The target was NADH dehydrogenase [ubiquinone] 1 alpha subcomplex assembly factor 3 from Polymorphobacter arshaanensis, or possibly one domain of it. The site combined its arginine-rich N-terminal region, the strand that follows, and a helix near the C-terminus.

Target sequence: MRPKTRRAANASRRVPNALRRASSRMLKFEPQHTDALLVEGYAGRGFVVGGNVWPEGVLVSARAVWALTALDCDAFTALETAEPAIELVLIGTGSTMQRPDLALLKALQAKGWATEFMDSRAAARTYNVLVNEGRHVAAGLLAT

Starting 80-residue minibinder: DNWKLVLRHGNIEVWRDYDMYEVYRRLEDKDGEVFYVELFFFKFILETPTEVRVLMTFNNGSIYIATGTLKDLIDWIKSL

In the starting model, binder strand 4 paired with the backbone of target K4 and R6, and binder strand 6 with target K28, E30 and Q32. Each step altered the best design so far, called the parent. All structures and outcomes here were computational predictions, and none was tested experimentally.

## Step 1: R25→W + L80→A

R25→W + L80→A was predicted to be affinity-neutral. Binder R25 had sat near the like charge of target R21, whereas tryptophan packed against target V15 and P16. Alanine at position 80 only grazed target A18, on which leucine had rested. The pose shifted and other contacts were exchanged, so gains and losses may have cancelled. The starting design remained the parent.

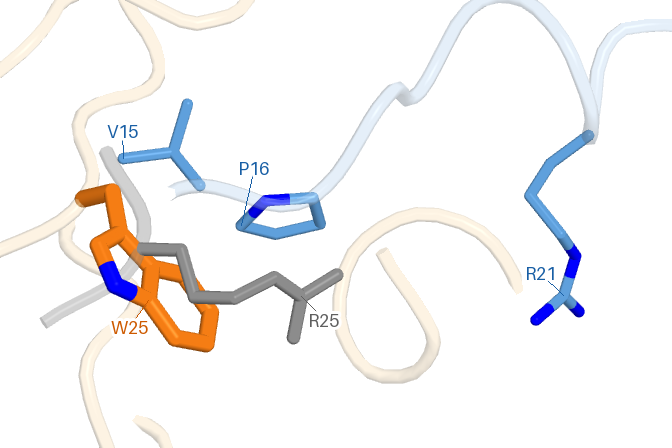
R25→W near target V15, P16 and R21, with the old side chain gray, the new one orange and target residues blue. In every panel, a dashed line is a polar contact in that particular model; the text counts only contacts that most of the models share.

## Step 2: I45→R + A66→G

With I45→R + A66→G, predicted association was less favorable than for the parent, and the pair was dropped. No reliable binding mode emerged. Binder I45 had made no consistent target contact, while A66 had packed against target F29. Glycine removes that methyl group and tends to destabilize strands, although the arginine could also have been responsible.

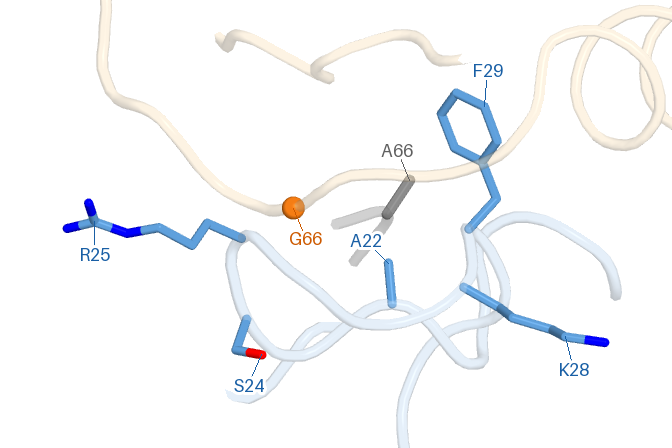
A66→G near target K28 and F29.

## Step 3: F35→R + F40→G

Introducing F35→R + F40→G impaired predicted binding, and the parent stood. Binder F35 had lain against target R6, and F40 had brushed target A18. The variant could not be placed with confidence, perhaps because arginine faced another positive charge or because glycine loosened strand 4.

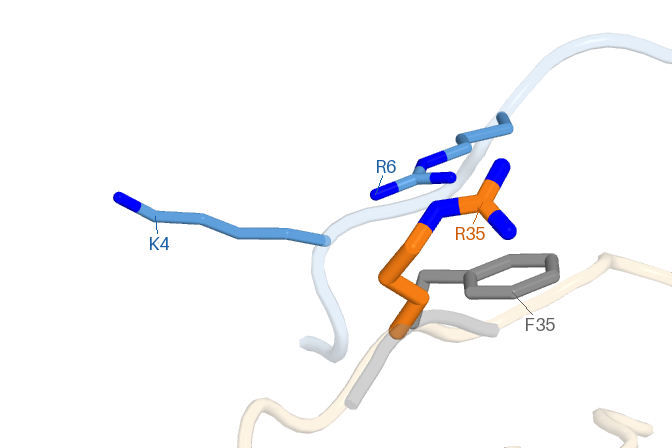
F35→R near target K4 and R6, with the variant overlaid on the parent's pose.

## Step 4: T57→I + F58→V

T57→I + F58→V was predicted to enhance affinity and became the parent. Binder position 57 moved from light contact with target E40 and N128 to light contact with R125, N128 and V129. At position 58, phenylalanine had covered target P16, A18 and L19, whereas valine met V15. Binder V37 and L39 also gained packing on target A11 and V15, respectively. Both new residues suit strands, and the smaller valine may have let the target's N-terminal helix settle differently, but their contributions were not separated.

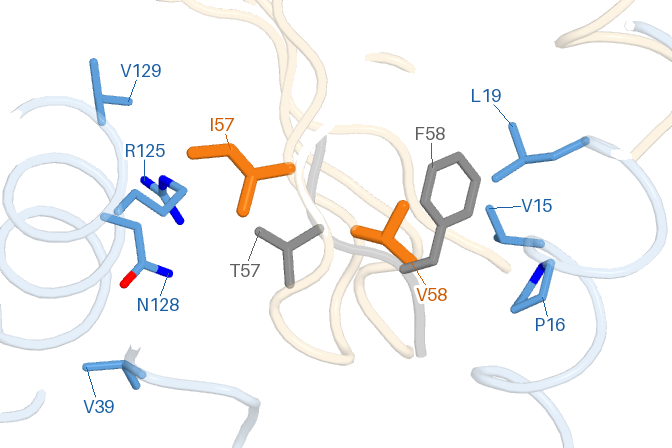
T57→I + F58→V among target V15, P16, L19, R125, N128 and V129.

## Step 5: L39→Q + V58→Y

For the binder carrying L39→Q + V58→Y, modelled association was strongly disfavored, and the parent was kept. Both original residues had packed against target V15, and no dependable pose survived their replacement. A polar amide and a bulky phenol probably matched this small hydrophobic contact poorly.

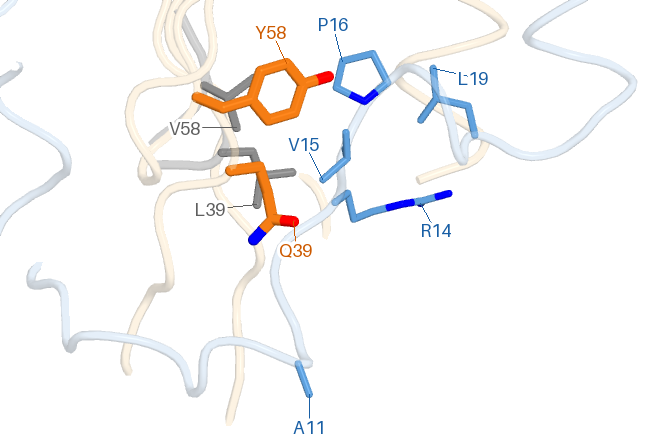
L39→Q + V58→Y near target A11, V15 and L19.

## Step 6: G61→A + Y64→F

G61→A + Y64→F greatly impaired predicted binding and was discarded. Binder G61 had formed a backbone hydrogen bond with target E40, and Y64 had packed against target L19, F29, E30 and P31. The variant's placement was uncertain. Position 61 may need a backbone geometry that favors glycine, or the tyrosine hydroxyl may have mattered in a way the contacts did not reveal.

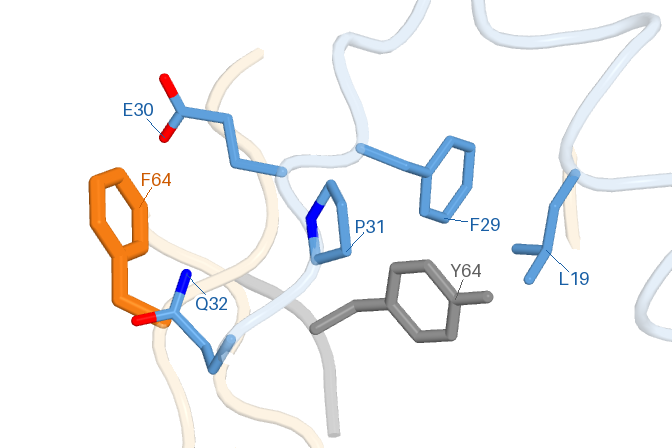
Y64→F near target L19, F29, E30 and P31, with the variant superposed on the parent's pose.

## Step 7: E22→D + I63→V

E22→D + I63→V was computed to reduce affinity and was not retained. Binder E22 had formed salt bridges with target R2 and R125. Binder I63 had paired with the backbone of target Q32 and packed on Q32, L38 and N132. With both side chains shortened, no convincing complex formed. Aspartate keeps the charge but may have lacked the reach to bridge the arginines.

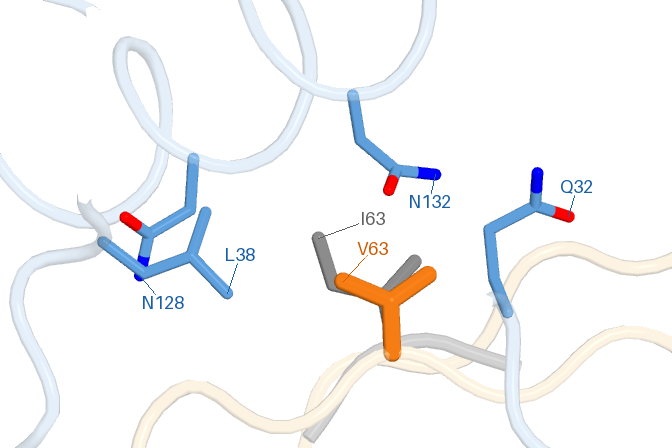
I63→V near target Q32, L38 and N132.

## Step 8: F41→A + G68→V

The binder with F41→A + G68→V was predicted to associate far less favorably than the parent, which was retained. Binder F41 had packed against target R125, and G68 had only skimmed target M26 and L27. The pose became unreliable, possibly through loss of the ring, crowding by valine, or both.

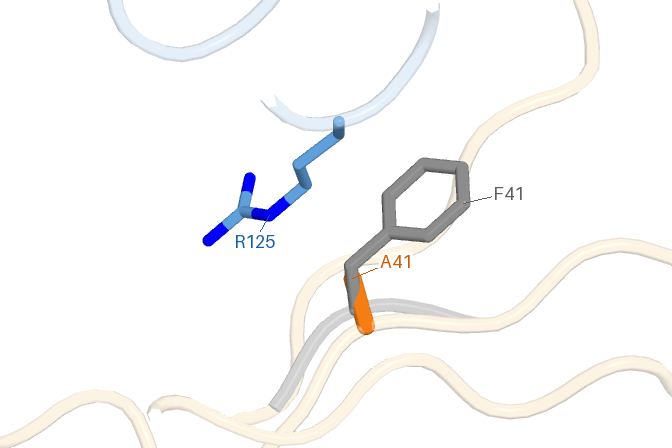
F41→A beside target R125.

## Step 9: Y64→K

Introducing Y64→K severely impaired predicted binding, so tyrosine stayed. No trustworthy pose remained once the ring lying against target L19, F29, E30 and P31 was gone. This single substitution suggested that a flexible cation could not replace a broad aromatic surface on that largely nonpolar patch, even with target E30 nearby.

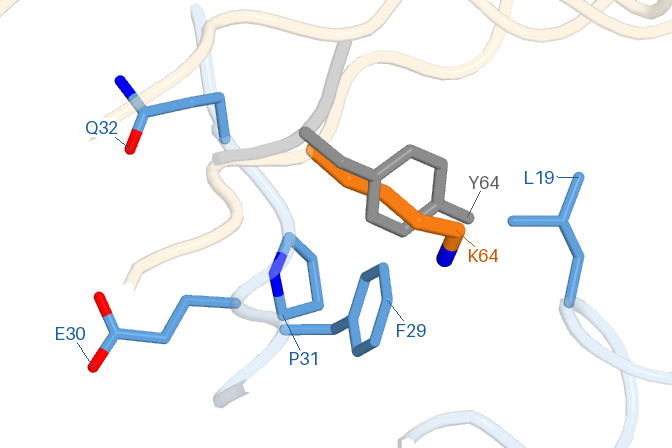
Y64→K near target L19, F29, E30 and P31.

## Step 10: E22→I + F41→L

E22→I + F41→L was predicted to reduce affinity sharply and was set aside. Isoleucine could not reproduce the salt bridges from binder E22 to target R2 and R125, and leucine lacked the flat face that F41 had offered R125. Either loss might explain why the model found no secure placement.

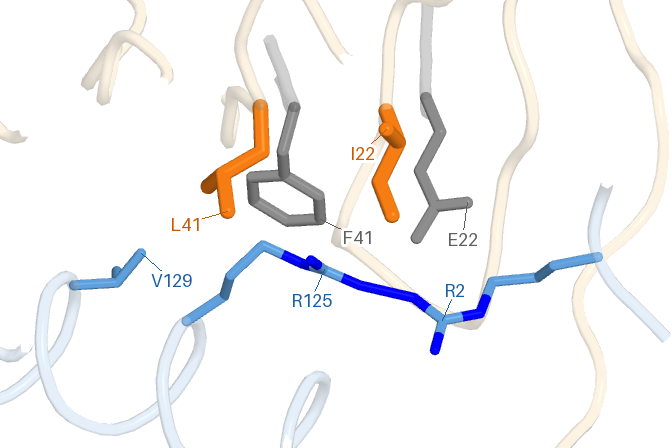
E22→I + F41→L near target R2, R125 and V129.

## Step 11: F41→Y

With F41→Y, predicted association was strongly favored over the parent, and the substitution was carried forward. Tyrosine preserved the packing against target R125 and added a hydrogen bond to target N128. Elsewhere, binder D17 gained a salt bridge with target R2, while binder M20 and E22 packed on target V129 and R125, respectively. Since only a hydroxyl had been added, its hydrogen bond plausibly anchored the binder against this helix.

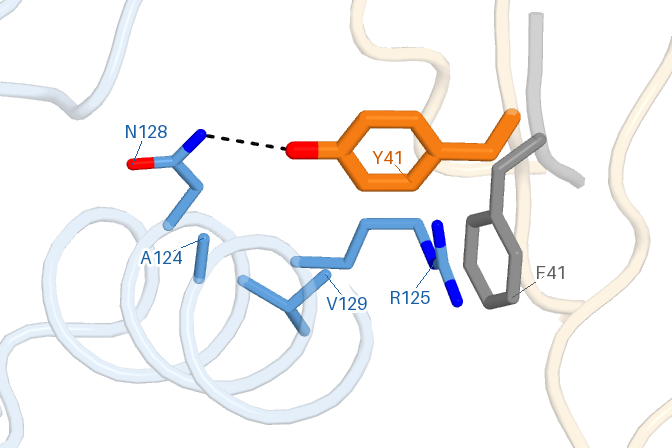
F41→Y beside target A124, R125, N128 and V129.

## Step 12: Y64→R + T67→E

Y64→R + T67→E caused a large impairment in predicted binding and was rejected. Binder Y64 had rested on target L19, F29 and P31, and T67 had paired with the backbone of target K28. No well-defined pose was obtained. Arginine probably shared the shortcomings of lysine at position 64, although glutamate, a poorer strand former than threonine, may have contributed.

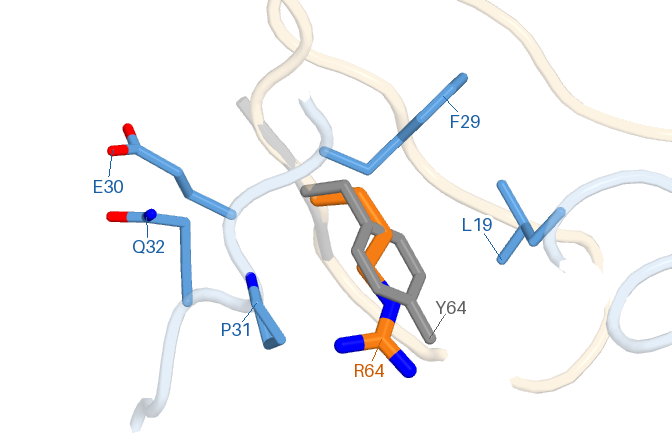
Y64→R near target L19, F29 and P31, with the variant laid over the parent's pose.

## Step 13: N59→D + I63→V

N59→D + I63→V was modelled as affinity-enhancing and gave a new parent. Binder N59 had scarcely reached target S12, E40 and G41, whereas aspartate hydrogen-bonded to the S12 backbone. Valine at position 63 lost target L38 but kept the backbone pairing with Q32 and the packing on Q32 and N132. Binder Y41, K43 and L55 gained packing on target V129, E133 and N132, respectively. Valine was therefore acceptable here, which cast suspicion on E22→D in step 7, although the parents differed and neither step isolated a substitution.

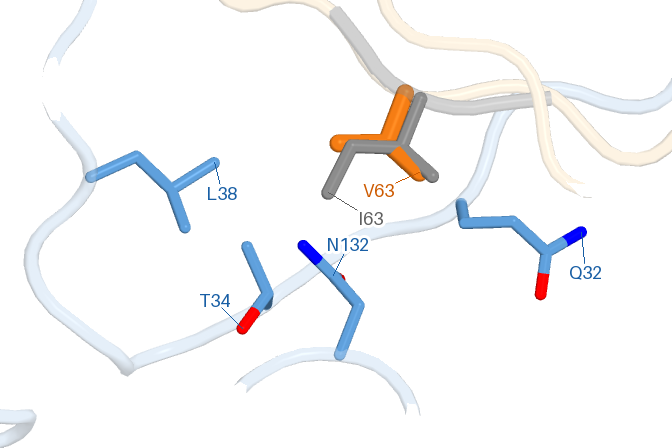
I63→V near target Q32, T34, L38 and N132.

## Step 14: K43→A + W76→F

For the binder carrying K43→A + W76→F, expected association was much less favorable, and the parent stood. Alanine lost the lysine's salt bridge with target E133 and its packing on V129 and E133. Phenylalanine still contacted target A18, L19, A22, L27 and F29, but lacked the indole NH that could account for tryptophan's hydrogen bond to the A18 backbone. Binder Y41, L55 and I57 also lost packing on the target's C-terminal helix. The pair thus appeared to weaken separate anchors at once.

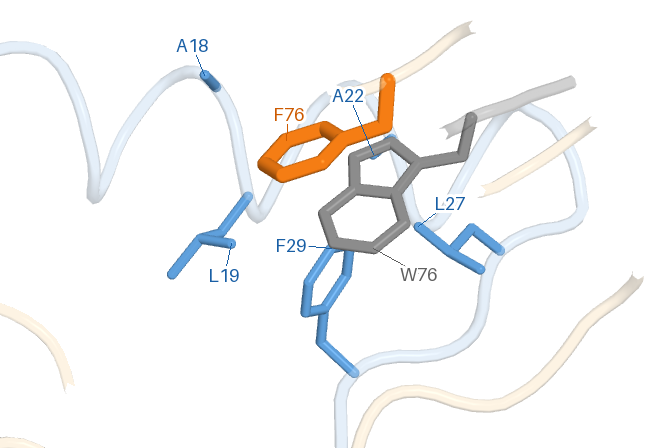
W76→F among target A18, L19, A22, L27 and F29.

## Step 15: E22→K + Y41→R

Introducing E22→K + Y41→R badly impaired predicted binding, and neither was kept. Binder E22 had bridged target R2 and R125, while Y41 had packed on target R125 and V129 and hydrogen-bonded to N128. Both replacements brought positive charge toward R125, so repulsion was a likely reason that no credible pose remained.

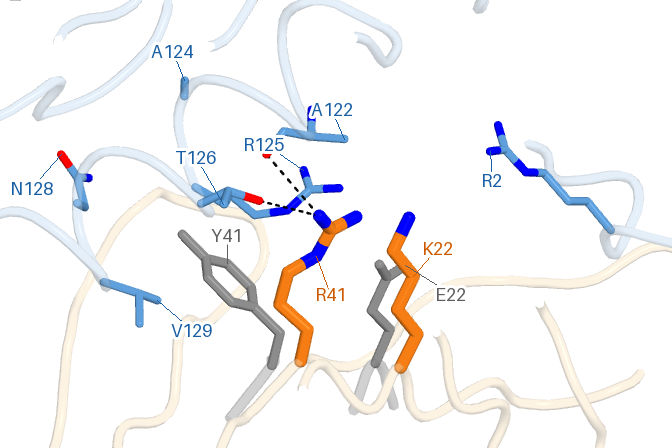
E22→K + Y41→R near target R2, R125, N128 and V129.

## Step 16: Y41→A + L73→W

Y41→A + L73→W was predicted to lower affinity greatly and was not adopted. Alanine still touched target R125 but lost V129 and the hydrogen bond to N128. At binder position 73, packing moved from target L27 to F29. Binder E38 gained a salt bridge with target R121, but binder K43 lost its own with target E133. Removing the tyrosine probably contributed, given step 11, though the bulky tryptophan could not be excluded.

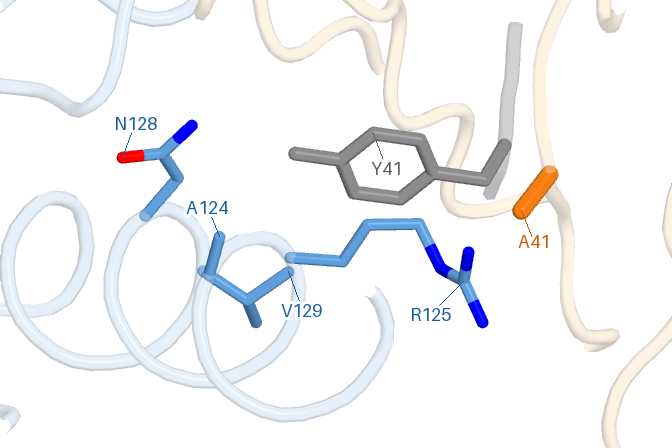
Y41→A beside target R125, N128 and V129.

## Step 17: A66→W

With A66→W, computed association was strongly disfavored relative to the parent, so alanine remained. Binder A66 had packed against target F29, between residues that paired with the target backbone. The variant had no reliable pose, suggesting that an indole was too large for this position and disrupted the strand pairing.

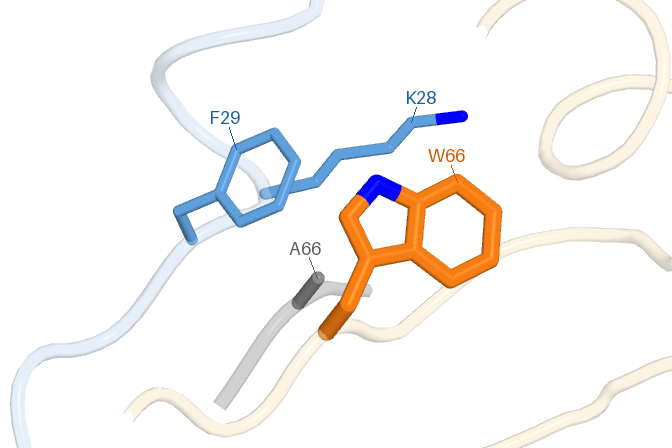
A66→W near target K28 and F29.

## The resulting design and the target's preferences

The best design came from step 13 and carried F41→Y + T57→I + F58→V + N59→D + I63→V. Its interface was modelled with confidence, and it was predicted to bind far better than the start.

Final sequence: DNWKLVLRHGNIEVWRDYDMYEVYRRLEDKDGEVFYVELFYFKFILETPTEVRVLMIVDNGSVYIATGTLKDLIDWIKSL

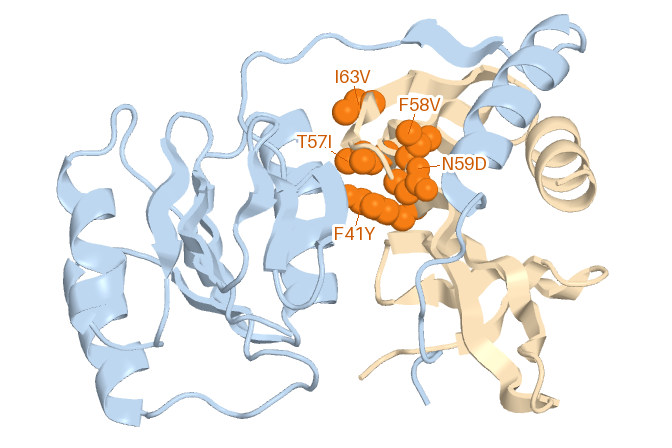
The whole final complex, with the target pale blue, the binder pale orange and side chains differing from the start as orange spheres.

The predictions favored a binder that paired its backbone with the target at both ends of the N-terminal region, through binder Y36 and through G61, V63, I65 and T67. The clearest side-chain preference was tyrosine at binder position 41, packing on target R125 and V129 and hydrogen-bonding to N128. The patch around target L19, F29 and P31 favored tyrosine at binder position 64 and a small alanine at 66.

Evidence from paired substitutions was less specific. It favored glutamate at binder position 22 facing target R2 and R125, lysine at 43 facing target E133, and tryptophan at 76 against target A18, L19 and A22. Branched hydrophobic residues suited binder positions 57, 58 and 63, and aspartate at 59 could engage the target S12 backbone. The predictions argued against positive charge facing the target's arginines or at binder position 64, bulk at 66, and loss of the ring at 41.